Designing a nanobody against an acyl carrier protein

The surface this nanobody covers is a helix and the loop that follows it, where greasy side chains lie beside several acidic ones. It belongs to an acyl carrier protein from Bacillota. Every structure and binding effect described here comes from computation, with nothing measured.

The target sequence: MNNVEMKVVSILKEYSDKKDLSGAQILNNDFRGLGVNSLNFIKIVVAIEEEFDIVFDDSQINYELFGNVQDIVSLVEKELNNKEE

The starting nanobody: QVQLVESGGGPVEAGGSLRLSCAASGRTLSILGMAWFRQAPGKEREFLSVLLKYGSEASIADSVKGRFTMSRDPAKITVYLQMNGLKPEDTAVYYCAALNLRGFSGNLGEENFYDWGQGTQVTVSS

Structure prediction before any mutation:
């Protein structure tokens, strides 16, 4: 796992009911499979934005449309690439 | 610290309309949502509406449903309360409040809002 994946996994472990899952199992799961409801989904997104100092576009964030954890990892990587120092 | 500044209050005649604005600044990344409350003289603070950061629709109190609407700027740092059909009983100080990631316990009670604006006075004359 890369650094982004490790940090996302760490945040998701805080909100998951399935404490025995490995980082790889979390990354290959969907949010509903981790026991994440729509409110906790928003908390996770906000926690990720805070961790990486990024802001997602509203059009990219939809609980009904996101199927899996890899989708949010991809968005983080996209937003970090758009960030210039 | 998050700073919240309300504007748009003032006197208005019964049946009239006002639009309140609340601008957030400072450490806004931890905000889960923003809400409107009001407090009439001698009464407890009353919840009006809340909009979560990535939510599509605001929750709105039954007492004002159909007359008040909450919305936000696409940039997500300003929220609005559109108030139509105003009545003298709507006279109150209107407060903007922010729901914070670190203080949120899973309910939307007043105790979960740590950042508050100074309030803006709305006075509805008959």
């Amino acid at each position: 796992m890369n650094n982004v994946e490790m940090k996302v996994v760490s945040i998701l472990k805080e909100y998951s009911d399935k404490k025995d899952l490995s980082g790889a199992q979390i990354l290959n799961n969907d949010f509903r499979g981790l026991g994440v409801n729509s409110l906790n989904f928003i908390k996770i997104v906000v926690a990720i934005e805070e961790e990486f100092d990024i802001v997602f576009d509203d059009s990219q964030i939809n609980y009904e449309l996101f199927g899996n954890v890899q989708d949010i990892v991809s968005l983080v990587e996209k937003e970090l690439n758009n960030k210039e120092e | 610290q998050v700073q919240l500044v309300e504007s748009g209050g003032g006197p208005v005649e019964a049946g009239g309309s006002l639009r309140l604005s609340c601008a957030a600044s400072g450490r806004t990344l931890s905000i889960l949502g923003m809400a409107w409350f009001r407090q009439a003289p001698g009464k407890e603070r009353e919840f009006l509406s809340v909009l979560l950061k990535y939510g599509s629709e605001a929750s709105i109190a039954d007492s004002v449903k159909g007359r008040f609407t909450m919305s936000r700027d696409p940039a997500k740092i300003t929220v609005y309360l559109q108030m139509n059909g105003l009545k003298p009983e709507d006279t109150a100080v209107y407060y903007c409040a922010a729901l914070n990631l670190r203080g949120f316990s899973g309910n939307l009670g007043e105790e979960n809002f740590y950042d508050w604006g100074q309030g803006t006075q709305v006075t509805v004359s008959s």

Numbering runs sequentially along each chain, without an antibody scheme. Every swap is in the nanobody, and each mutant is built from and compared with the best design so far.

At the start, the nanobody's three binding loops, CDR1 to CDR3, all reach the target. Its L32, L52, L101 and F104 cover the helix around target L39, I42, K43 and V46, while its Y54 lies against target V45, E49, D58 and I61.

Problem: What do R to H at position 102 and F to W at position 104 do in CDR3?

Solution: They are predicted to strengthen binding, and both are kept. H102 trades a salt bridge to target E50 for a hydrogen bond and close packing. W104 offers a larger ring to the same partners, target L39 and K43. Either swap could be responsible.

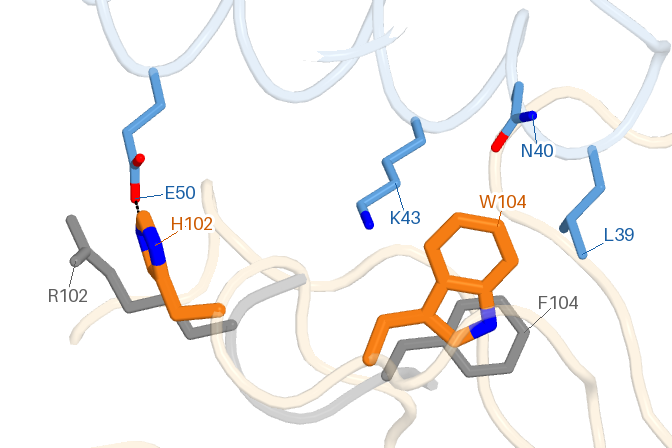
The swaps at 102 and 104 near target L39, K43 and E50, with old side chains gray, new ones orange and target residues blue. These views use one predicted model apiece and draw its polar contacts as dashes; the text follows the consensus of the predictions, so the two can differ.

Problem: What about S to F at position 30, L to P at 52 and Y to W at 54?

Solution: Predicted binding is greatly reduced, and the mutant cannot be placed reliably on the target. Proline may distort CDR2 where L52 meets target I42, but the other swaps add bulk and could also contribute.

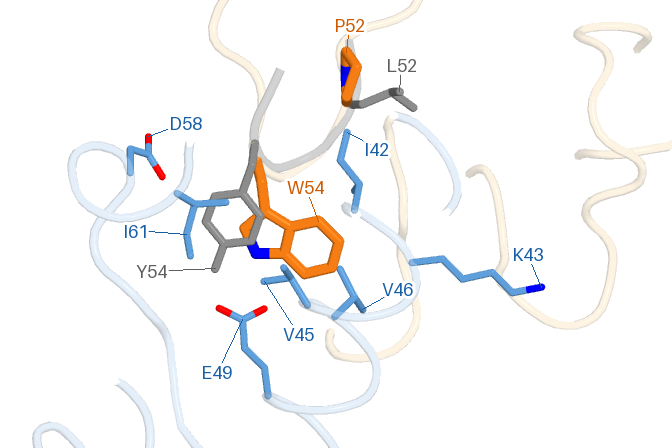
The swaps at 52 and 54, laid onto the earlier pose, near target I42, V45 and E49.

Problem: How does the design take K to Y at position 53, Y to F at 54 and L to I at 108?

Solution: It is predicted to bind far worse, with no dependable pose. Tyrosine cannot replace K53's salt bridge to target E49, and phenylalanine lacks the hydroxyl Y54 offers that same acid. L108 has no steady contact to lose.

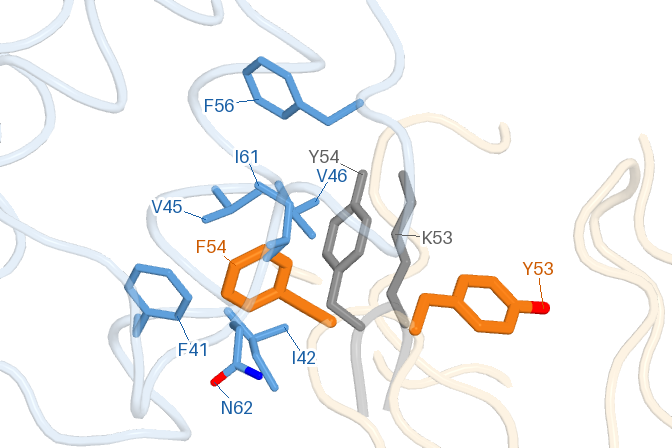
The swaps at 53 and 54, laid onto the earlier pose, near target I42, V45 and V46.

Problem: What follows from L to T at position 32, Y to D at 54 and L to Q at 101?

Solution: The trio is predicted to weaken binding sharply, leaving the pose uncertain. It probably removes too much greasy cover from target I42, V45 and V46, and it puts an acid near target E49 and D58.

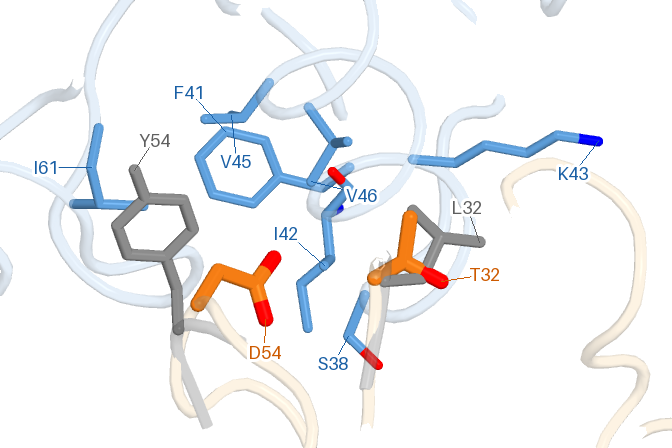
The swaps at 32 and 54, laid onto the earlier pose, near target I42, V45 and V46.

Problem: What does Y to W at position 54 do alone?

Solution: Predicted binding is reduced, and no convincing pose emerges. Tryptophan may be the wrong size or shape for the space tyrosine fills among target V45, E49, D58 and I61.

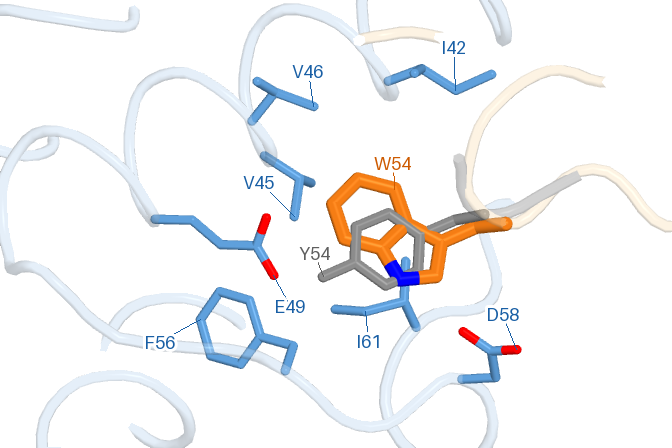
Y to W at position 54, near target V45, E49, D58 and I61.

Problem: What comes of S to L at position 30 with K to R at 53?

Solution: This mutant is predicted to bind much worse and lacks a trustworthy pose. Arginine preserves the charge facing target E49, so its shape may be at fault. Alternatively, leucine may crowd target V46 and E50, which S30 only grazes.

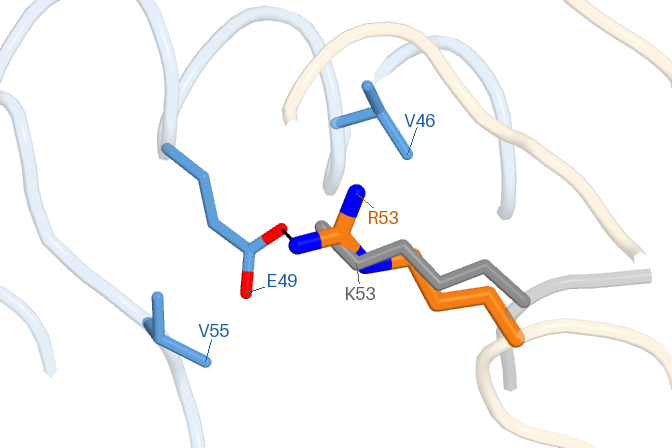
K to R at position 53, near target V46, E49 and V55.

Problem: What happens with L to F at position 52, in CDR2?

Solution: Predicted binding is improved, and the swap is carried forward. Leucine rests against target I42, whereas phenylalanine reaches target L39. The ring probably gives this hydrophobic part of the helix a better fit.

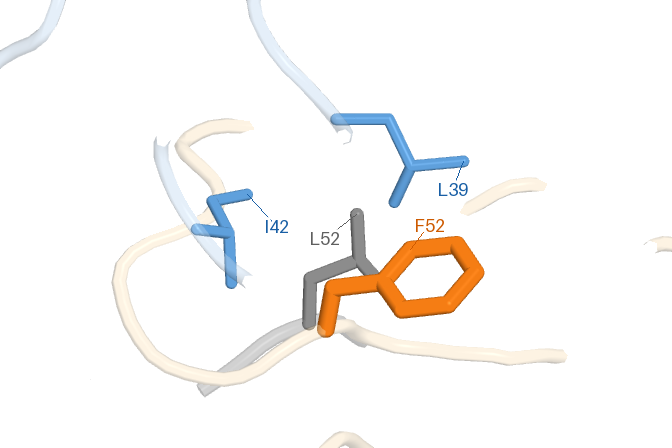
L to F at position 52, beside target L39 and I42.

Problem: How do S to G at position 30, G to E at 55 and N to A at 100 fare?

Solution: Together they are predicted to strengthen binding, so all are kept. E55 settles against target I42, which glycine only brushes, presumably using its carbon stem. G30 still just skims the target, and A100 has no steady contact. The nanobody's L29 gains packing with target E49, while its H102 loses packing with target E50. No swap can take sole credit.

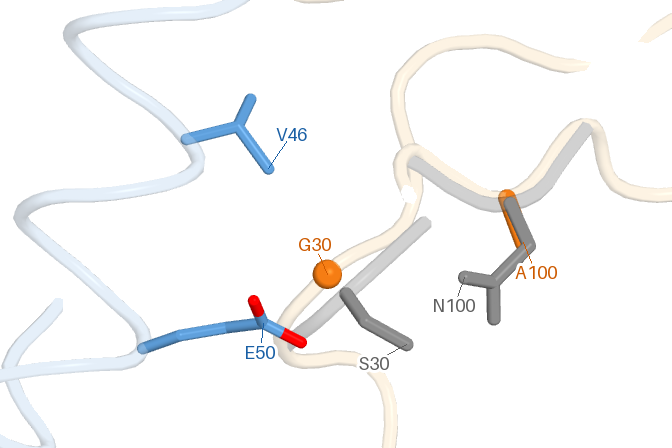
The swaps at 30 and 100, with target V46 and E50.

Problem: What is the effect of G to S at position 30 and H to D at 102?

Solution: Predicted binding falls steeply, and the pose is unresolved. Earlier designs accommodate S30, so the likelier cause is aspartate, which replaces a hydrogen bond to target E50 with a like charge.

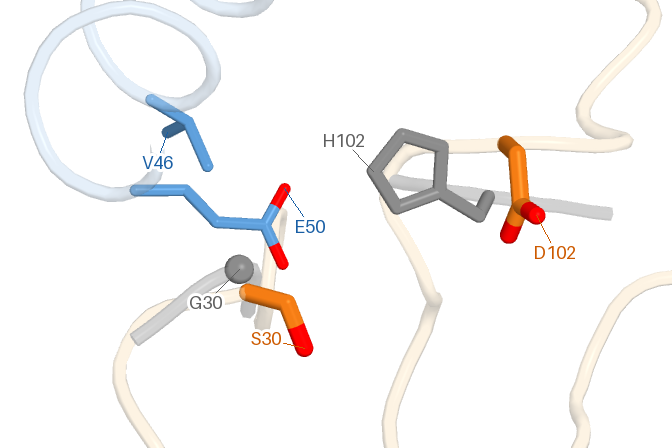
The swaps at 30 and 102, near target V46 and E50.

Problem: What about K to H at position 53, E to Y at 55 and L to W at 101?

Solution: The mutant is predicted to bind far worse. H53 loses the salt bridge to target E49, while Y55 maintains the contact with target I42. W101 keeps target V46 and A47 and gains a hydrogen bond to E50, but gives up K43. The lost bridge is a plausible cause, though it is not isolated.

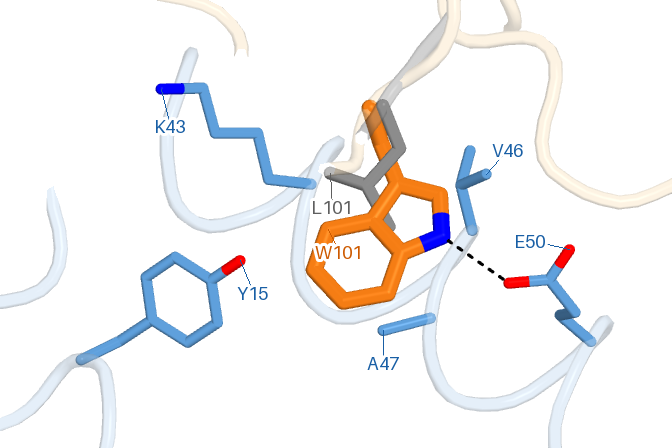
L to W at position 101, among target K43, V46, A47 and E50.

Problem: What do I to K at position 31, F to Y at 52 and L to K at 101 do?

Solution: They are predicted to weaken binding greatly, and no reliable placement is found. Both lysines bring charge toward greasy target V46, and K101 may also repel target K43. Tyrosine adds a hydroxyl near target L39.

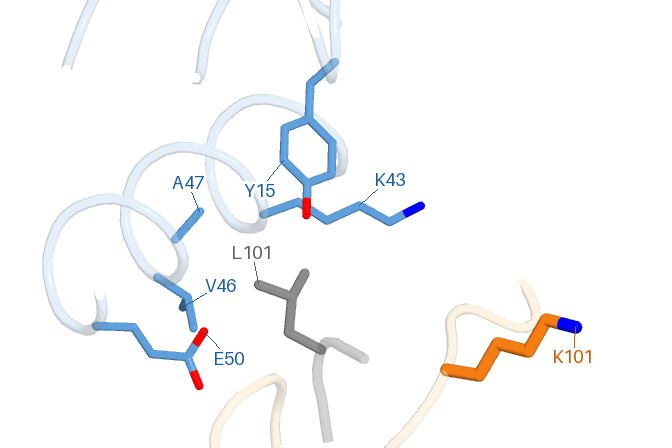
L to K at position 101, laid onto the earlier pose, near target K43, V46 and A47.

Problem: How do L to S at position 29, G to Q at 30 and K to R at 53 turn out?

Solution: Predicted binding is much reduced, with the pose in doubt. Serine offers less surface than L29 does to target E49 and D53. As before, R53 arrives alongside a larger residue at 30, so their effects remain tangled.

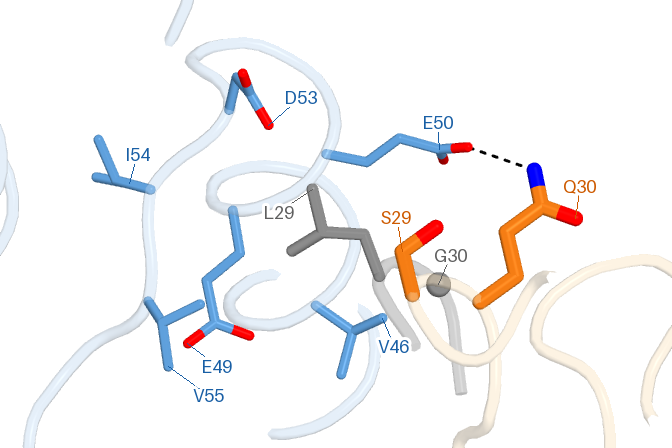
The swaps at 29 and 30, near target E49, E50 and D53.

Problem: What does W to F at position 104 do on its own?

Solution: Predicted binding is essentially unchanged, and W104 stays. Phenylalanine holds target K43 but loses L39, apparently at little cost, perhaps because the nanobody's F52 now covers that leucine.

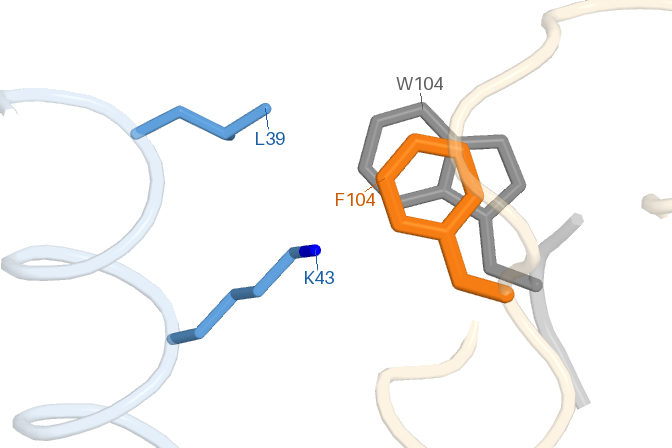
W to F at position 104, beside target L39 and K43.

Problem: And if G to S at position 30 and F to L at 52 accompany W to F at 104?

Solution: This combination is predicted to bind far worse. S30 hydrogen bonds to target E50, L52 returns from target L39 to I42, and F104 touches both target L39 and K43. Losing the ring at 52 is a reasonable suspect, given its earlier gain, but the contacts do not explain so large a drop.

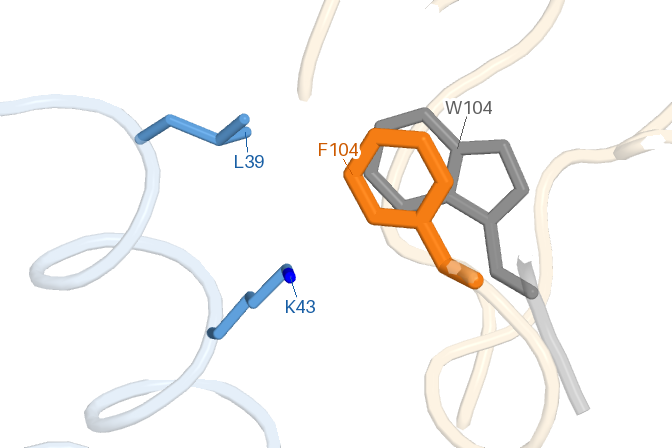
W to F at position 104 in the triple mutant, with target L39 and K43.

Problem: What follows from S to T at position 105, N to E at 112 and Y to H at 114, all in CDR3?

Solution: Predicted binding is improved, and all three are kept. None of these positions touches the target steadily, before or after. The nanobody's framework K76 regains the packing and salt bridge with target D58 seen at the start, so the effect may be indirect.

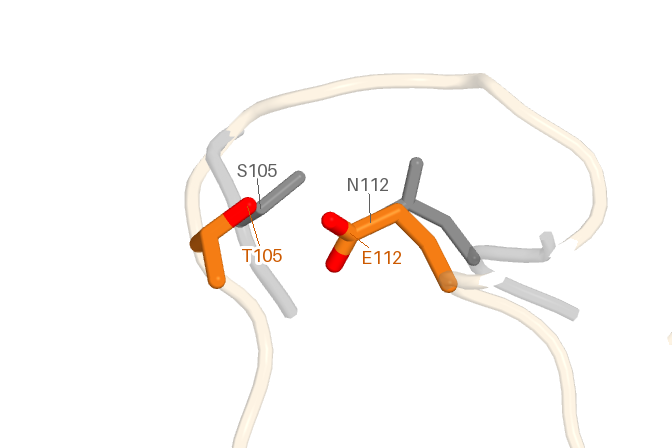
The swaps at 105 and 112, with no target residue close enough to draw.

Problem: What does Y to F at position 54 do alone?

Solution: The mutant is predicted to bind about as well, and Y54 stays. Hydrogen bonds to target E49 and the backbone of target F56 disappear, but the ring keeps its neighbours and adds packing with F56. The ring seems to matter more than the hydroxyl, which shifts suspicion toward Y53 in the earlier mutant containing F54.

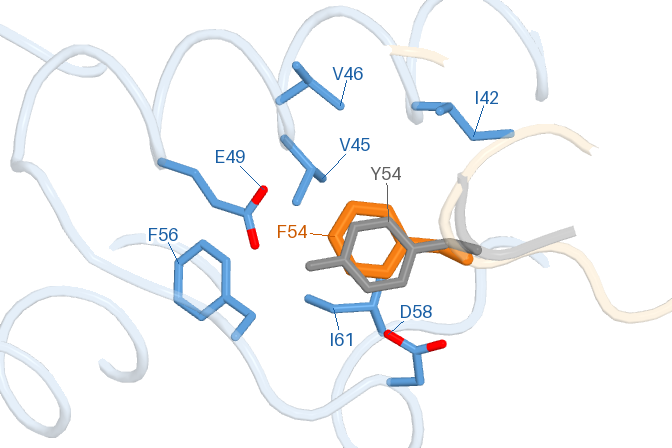
Y to F at position 54, among target V45, E49, F56 and I61.

Problem: What comes of G to S at position 30, F to L at 52 and G to R at 109?

Solution: These swaps are predicted to weaken binding. S30 again hydrogen bonds to target E50, but L52 only grazes target L39 and I42, and R109 finds no steady partner. The nanobody's L29 and K76 also let go of target E49 and D58, respectively, and these losses may outweigh the new bond.

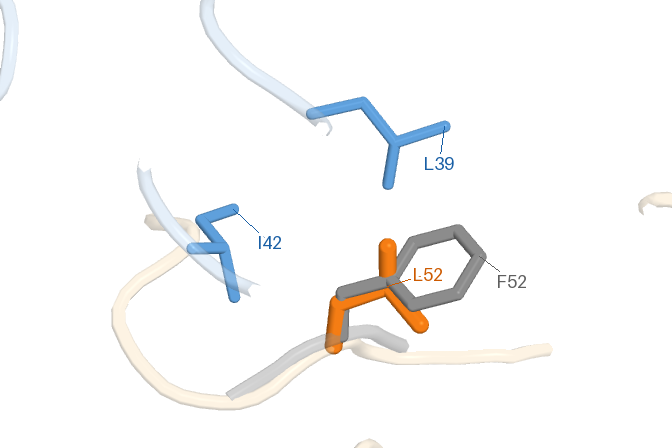
F to L at position 52, near target L39 and I42.

The best design overall carries G30, F52, E55, A100, H102, W104, T105, E112 and H114. It is predicted to bind far better than the start, with a confidently modelled interface.

The final sequence: QVQLVESGGGPVEAGGSLRLSCAASGRTLGILGMAWFRQAPGKEREFLSVLFKYESEASIADSVKGRFTMSRDPAKITVYLQMNGLKPEDTAVYYCAALALHGWTGNLGEEEFHDWGQGTQVTVSS

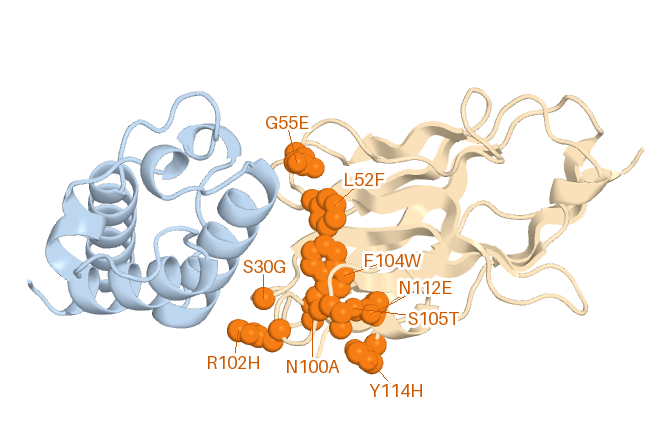
The final complex, target pale blue and nanobody pale orange, with side chains that differ from the start as orange spheres.

The predictions favor hydrophobic cover along this target's helix. Nanobody L32 and L101 share target I42, K43, V46 and A47, phenylalanine at 52 meets target L39, and either W or F serves at 104. Position 54 wants a six-membered ring, Y or F, against target V45 and I61.

Around that core, the favored design gives the target's acids complementary partners: nanobody K53 for E49, H102 for E50, R27 for D53 and K76 for D58. Position 30 is small.

The clearest swap to avoid is tryptophan at 54. The predictions also discourage replacing K53, adding bulk at 30, putting polar residues at 32 or 101, and facing target E50 with an acid, though those warnings all come from mutants with several swaps.